# Minibinder mutations against addiction module toxin RelE

The target was the addiction module toxin RelE from the Patescibacteria group.

Target sequence: MYKVSFYTFSGNVSPIEEYLNSIEESVRAKILTKIHYIKVFGLARDVPDLKKITNTPLWEVRILGKDNIRIFCISLPYKEVKVLHIFAKKKQKTPIKEIKLALSRYQEILARST

Starting binder sequence: SLEERERALVRAFRRLGRMFEEGASAAELERAMAEIRRRYGDVPSFPGLSEFGEIVLKQARMLDELRQ

Predicted starting complex, target first:
């Protein structure tokens, strides 16, 4: 199985955990269930609700239905997936601002690893 | 082959998760889980799949109770 971890600011505060605590229980249940899905299945290109973001290390995980949730995450060595950003998508357009946020968090993780 | 049955089982559990996300009731998910077990019950154990299925059912039952 895969390990799934959440992005943290320095000082161990996770904006992912804060988001999960702020949303409706039904939406949180879907997100937590999708996280268990990732623990079992990992990230794969031929899964309909997973998409690799072109020219980035990011994966987009989709939660179907009215909630329209997106999870941006990365694959790390040793069967680890790190969740960088979760948001509700309001439009059908590519969410450039959310992608930039997730990439910025990825760069922070890389800088801490050095 | 055994490998093809394992891949089909993995796809069946992925579909179960999708049904939950689309708002399927616990009763619908229990029927789907029972069909998976009936159809693929002799496939080698996948502990992660069983755990996932139980989590899906647990969450669906909780949400059904909240919706009253």
């Amino acid at each position: 199985m895969y390990k799934v971890s959440f992005y943290t600011f320095s000082g161990n505060v996770s904006p992912i955990e804060e988001y999960l605590n702020s949303i409706e229980e039904s939406v949180r249940a879907k997100i937590l269930t999708k996280i268990h899905y990732i623990k079992v299945f990992g990230l794969a290109r031929d899964v309909p609700d997973l998409k690799k973001i072109t020219n980035t290390p990011l994966w987009e995980v989709r939660i179907l239905g009215k909630d329209n949730i997106r999870i941006f995450c990365i694959s790390l060595p040793y069967k680890e997936v790190k969740v960088l950003h979760i948001f509700a998508k309001k439009k059908q357009k590519t969410p450039i601002k959310e992608i930039k946020l997730a990439l910025s968090r990825y760069q922070e993780i890389l800088a801490r690893s050095t | 082959s055994l490998e093809e049955r394992e891949r089909a089982l993995v796809r069946a559990f992925r579909r179960l998760g999708r049904m939950f996300e689309e708002g399927a009731s616990a009763a619908e998910l229990e029927r789907a889980m029972a069909e998976i077990r009936r159809r693929y019950g002799d496939v080698p154990s996948f502990p992660g799949l069983s755990e996932f299925g139980e989590i899906v059912l647990k969450q669906a039952r909780m949400l059904d109770e909240l919706r009253q």

All structures and changes in binding described here were predicted by computer, and none was measured in the lab.

## Step 1: E to Q at position 21

Changing E to Q at binder position 21, in helix 1, was predicted to be deleterious. E21 formed a salt bridge with target K34 and a backbone hydrogen bond with target K30, and lay against target I63, near the like-charged D49. Glutamine still reached K30 and K34 but could not form the salt bridge, which probably outweighed any relief from repulsion. The starting design remained the template, the best design so far and the basis for the next mutation.

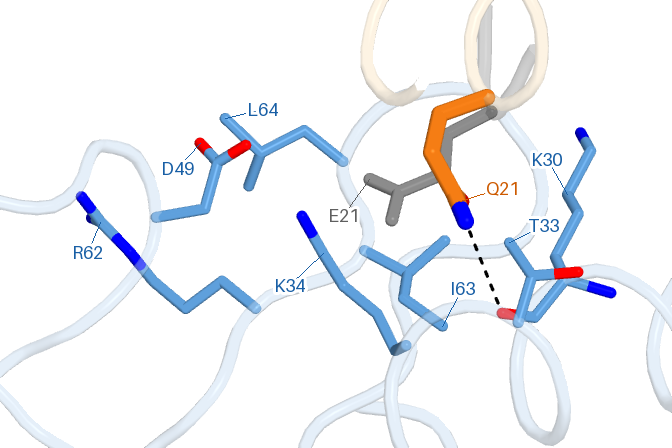
E to Q at position 21, with the old side chain in gray, the new one in orange, and target residues including K30, K34 and D49 in blue. Only one of the repeated predictions is pictured each time, with dashes for its possible hydrogen bonds; some don't hold up in repeat predictions, and the text doesn't count them.

## Step 2: V to L at position 10

V to L at position 10 was predicted to be neutral. Both side chains rested on target F41 from helix 1, so the larger leucine found no new partner. Elsewhere, binder M62 lost contact with target E25. The template kept valine.

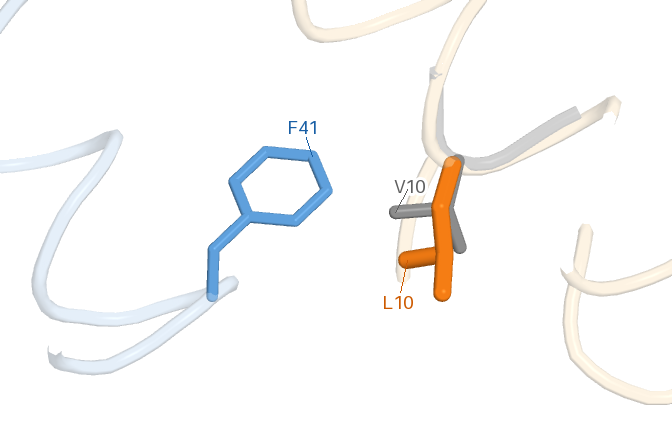
V to L at position 10, beside target F41.

## Step 3: E to D at position 21

E to D at position 21 gave a predicted loss and was not kept. The variant could not be placed reliably, so its contacts were unknown. Aspartate retains the charge but is one carbon shorter, and may have reached target K34 less well.

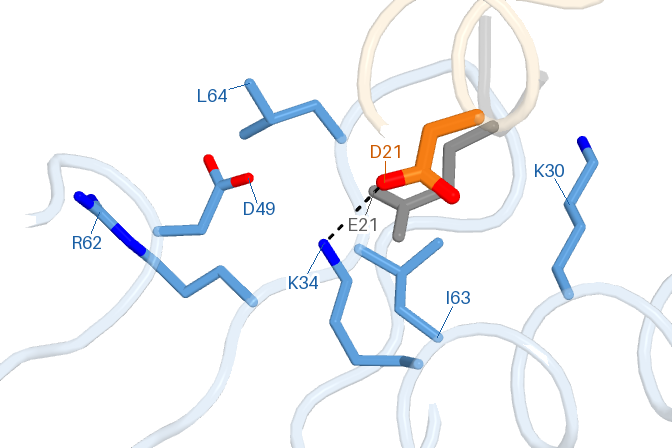
E to D at position 21, with target K30, K34, D49 and I63.

## Step 4: L to E at position 63

Mutating L to E at position 63, in helix 3, was predicted to impair binding. Leucine sat against the small helical residues S26 and A29 of the target. The variant's binding mode was uncertain, but a charged group would plausibly suit this patch less well than a nonpolar one. Leucine stayed.

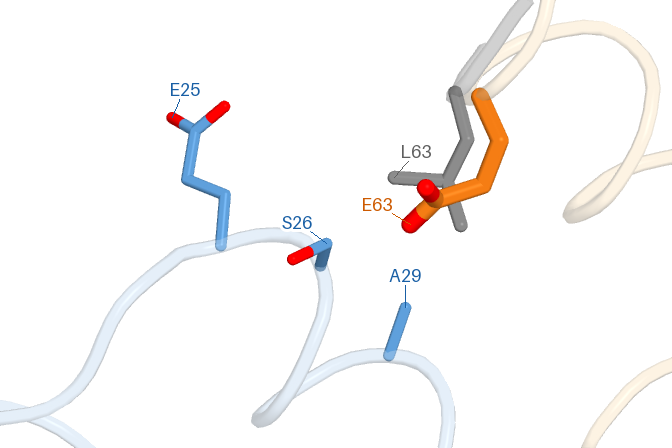
L to E at position 63, near target E25, S26 and A29.

## Step 5: F to N at position 52

A large predicted loss followed from F to N at position 52, in helix 3. The phenylalanine lay against the rings of target H36 and Y37. No dependable arrangement emerged for asparagine, which was probably too small and polar to replace that surface. The template was unchanged.

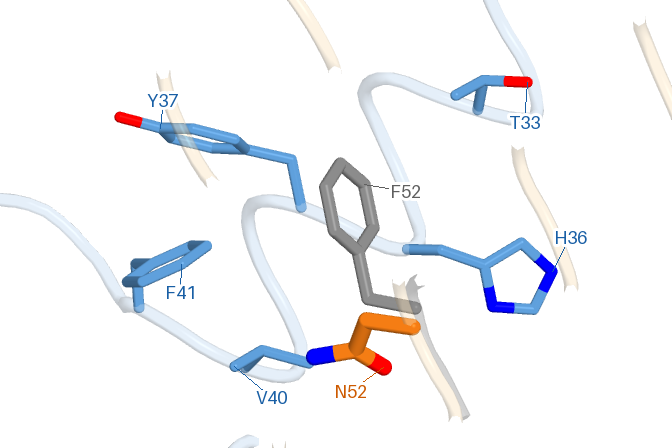
F to N at position 52, with the variant overlaid on the template's pose near target H36, Y37 and F41.

## Step 6: F to T at position 20

F to T at position 20 was predicted to be strongly harmful and was dropped. From helix 1, F20 covered A29, K30 and T33 on a target helix. The new contacts could not be established, but a short, branched threonine seemed unlikely to span the same patch.

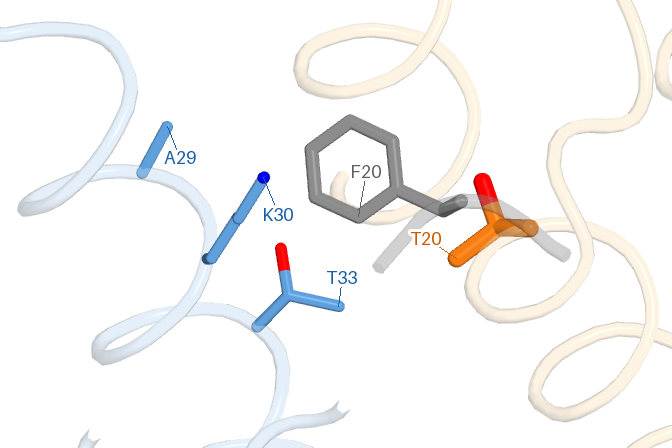
F to T at position 20, with target A29, K30 and T33.

## Step 7: E to H at position 21

E to H at position 21 was predicted to impair binding severely, so glutamate stayed. The modelled complex was too uncertain to interpret. Histidine is mostly uncharged and presumably gave up the salt bridge to target K34, while its rigid ring may also have fitted poorly.

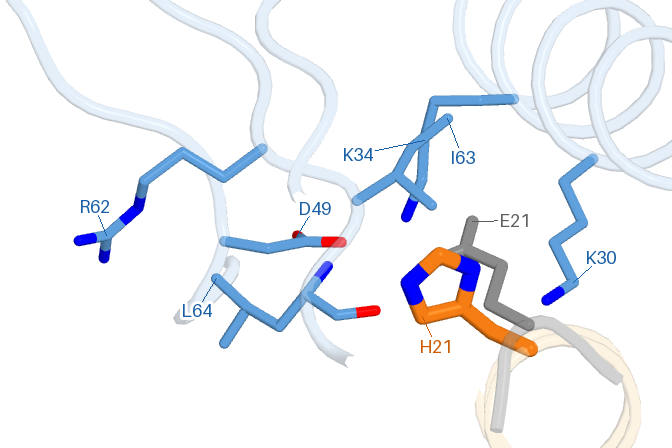
E to H at position 21, with target K30, K34, D49 and I63.

## Step 8: L to K at position 63

L to K at position 63 brought a large predicted loss and was discarded. Leucine's contacts with target S26 and A29 gave way to an unresolved placement. Since both charges fared poorly here, lysine more so than glutamate, the site appeared to prefer a nonpolar side chain.

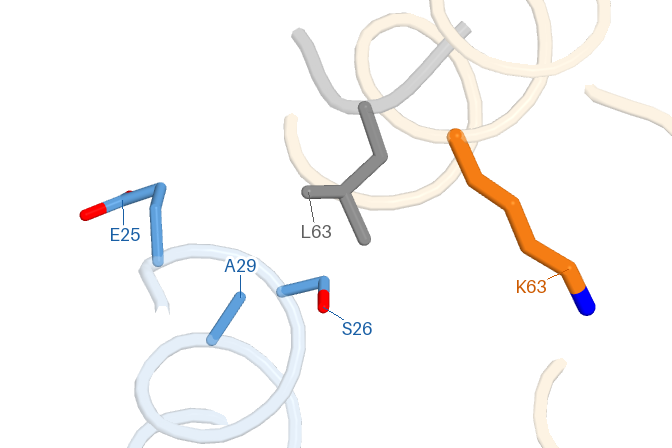
L to K at position 63, near target E25, S26 and A29.

## Step 9: E to I at position 21

The mutation E to I at position 21 was predicted to be highly deleterious and was not kept. Its contacts were uncertain. Isoleucine cannot pair with the charge of target K34, and its branching close to the backbone may have added a steric cost.

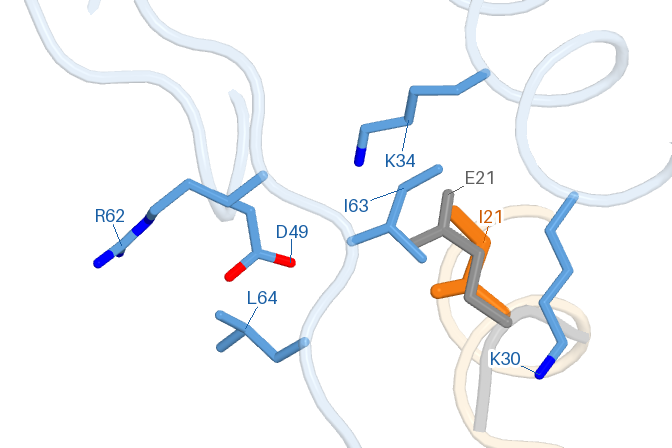
E to I at position 21, with target K30, K34, I63 and L64.

## Step 10: E to M at position 21

E to M at position 21 was predicted to be harmful, though less so than isoleucine. No trustworthy structure resulted. Flexible, unbranched methionine may have mimicked glutamate's shape better, but it offered target K34 no charge. The template retained E21.

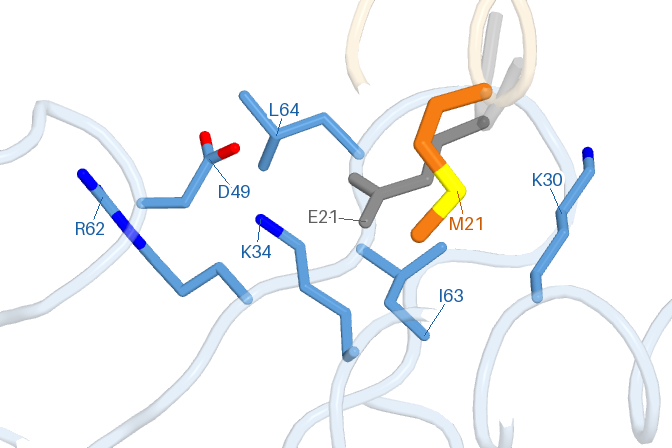
E to M at position 21, with target K30, K34, I63 and L64.

## Step 11: F to D at position 20

For F to D at position 20, the predicted loss was large, and phenylalanine stayed. The variant had no well-defined position on the target. As with threonine, losing the broad nonpolar ring over target A29, K30 and T33 was the likely cause, perhaps compounded by the cost of burying a charge.

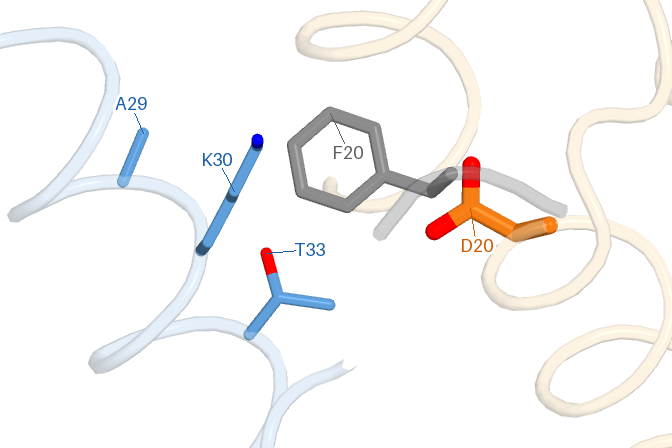
F to D at position 20, with target A29, K30 and T33.

## Step 12: G to L at position 17

G to L at position 17, in helix 1, was predicted to improve binding greatly. Glycine had made no consistent contact, whereas leucine nestled against target T33, K34 and Y37. It probably filled a gap in the interface, and may also have steadied the helix, since leucine favors that conformation much more than glycine does.

Nearby, binder R14 traded its contact with target F41 for one with V47, and binder F52 gained a contact with target F41. This variant became the template.

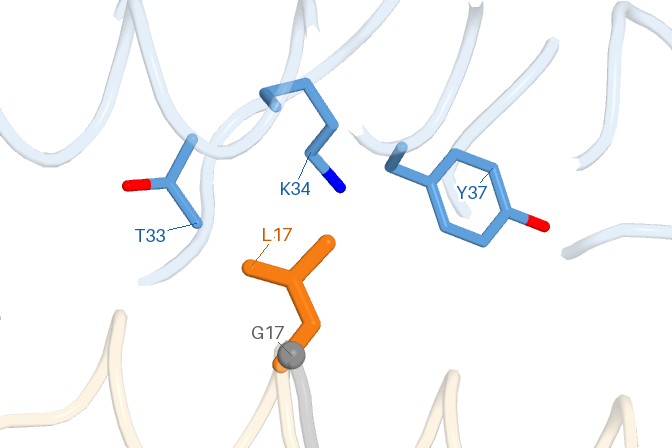
G to L at position 17, with target T33, K34 and Y37.

## Step 13: F to Y at position 52

On the new template, F to Y at position 52 was predicted to be strongly deleterious and was dropped. F52 touched target H36, Y37 and F41, while the tyrosine variant could not be positioned with confidence. Tyrosine adds only a hydroxyl, so this aromatic cluster may have lacked room or a hydrogen-bond partner for it. Together with the asparagine result, this suggested a need for a ring without polar groups.

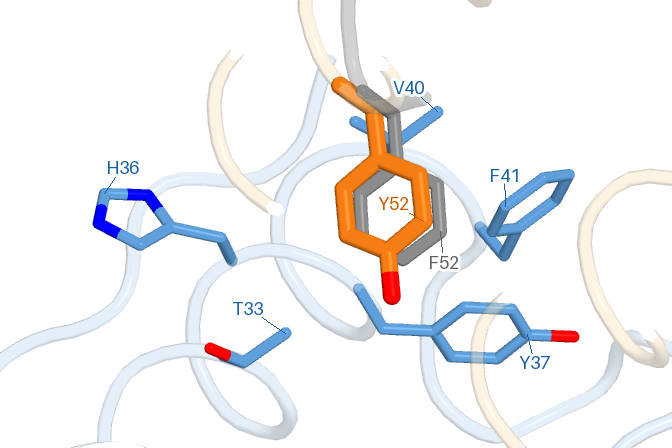
F to Y at position 52, with target T33, H36, Y37, V40 and F41.

## Step 14: F to K at position 20

F to K at position 20 produced a large predicted loss, leaving the template as it was. The new contacts were unresolved. Lysine is long, but like threonine and aspartate it lacks the flat hydrophobic face that apparently suited target A29, K30 and T33.

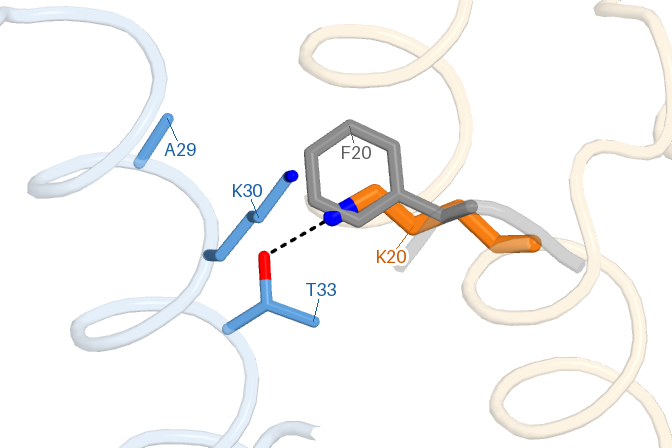
F to K at position 20, with target A29, K30 and T33.

## Step 15: E to K at position 21

Changing E to K at position 21 was predicted to be very harmful, and the mutation was set aside. Although no reliable complex emerged, reversing the charge would be expected to turn attraction to target K34 into repulsion. The nearby acidic target residue D49 apparently did not compensate.

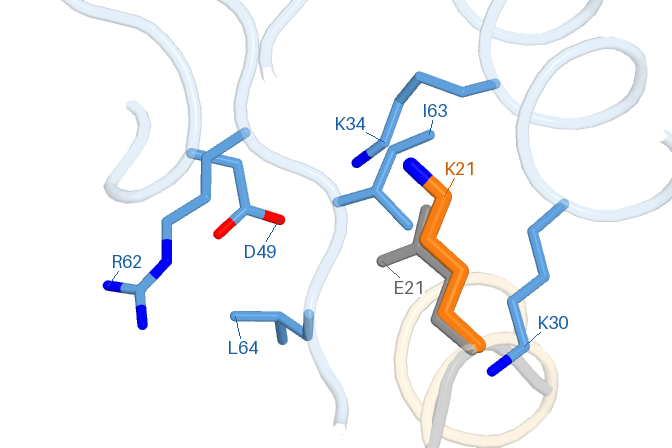
E to K at position 21, with the variant overlaid on the template's pose near target K30, K34 and D49.

## Step 16: I to F at position 55

I to F at position 55, in helix 3, was predicted to be beneficial. Isoleucine had touched only target H36, while phenylalanine also reached L32 and T33. Binder F52 gained a contact with target T33 as well. The larger ring probably helped by covering more of the target helix. This variant, carrying L17 and F55, became the template.

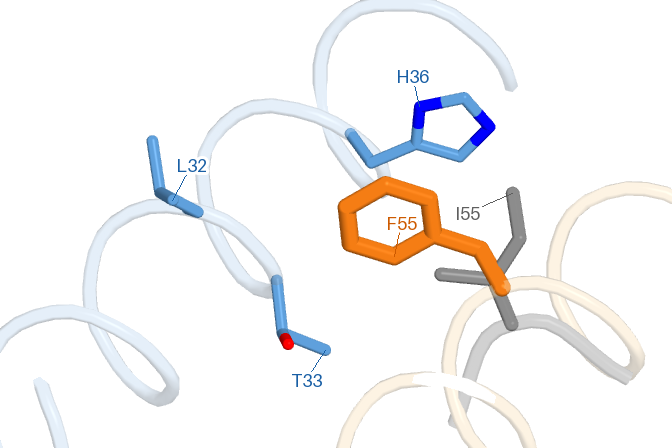
I to F at position 55, with target L32, T33 and H36.

## Step 17: G to E at position 48

G to E at position 48, in helix 3, was predicted to be harmless but brought no gain. Glycine had no stable contact, and glutamate only grazed target M1, suggesting a position at the rim of the interface. Binder E21 also lost a hydrogen bond that it made to the backbone of target L64 in the template. The mutation was not carried forward.

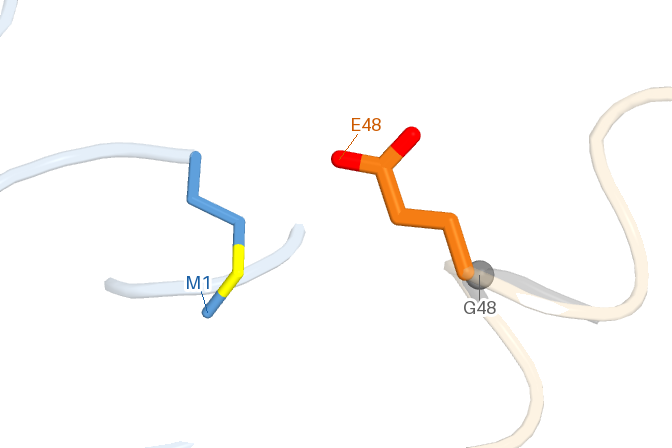
G to E at position 48, beside target M1.

## The design with G to L at position 17 and I to F at position 55

The best design was the template from step 16. It showed a large predicted gain over the start, and its interface was modelled with confidence.

Final binder sequence: SLEERERALVRAFRRLLRMFEEGASAAELERAMAEIRRRYGDVPSFPGLSEFGEFVLKQARMLDELRQ

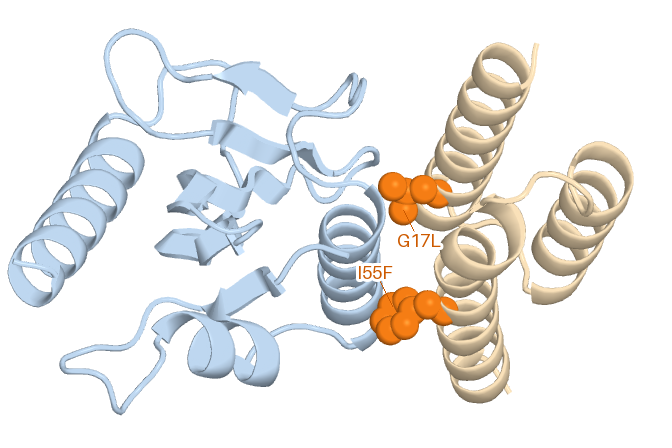
The whole final complex, with the target in pale blue, the binder in pale orange, and the mutated side chains L17 and F55 as orange spheres.

## What the predictions favored for RelE

The predictions favored large nonpolar side chains on binder helices 1 and 3, covering the target's helical surface from E25 to F41. On helix 1, leucine at position 17 met target T33, K34 and Y37, and phenylalanine at 20 covered target A29, K30 and T33. On helix 3, phenylalanines at 52 and 55 shared target T33 and H36, with the first extending to Y37, V40 and F41 and the second to L32. Leucine at 63 suited target S26 and A29.

Among polar contacts, glutamate at position 21 was preferred to every replacement tried, probably because it had both the charge and the reach to pair with target K34. Positions 10 and 48 each tolerated the one mutation tested, without predicted benefit.

The predictions argued against glycine at position 17, polar or charged residues at 20, either charge at 63, and shortening, neutralizing or reversing the acidic side chain at 21. At position 52, they disfavored both a small polar residue and the single added hydroxyl of tyrosine.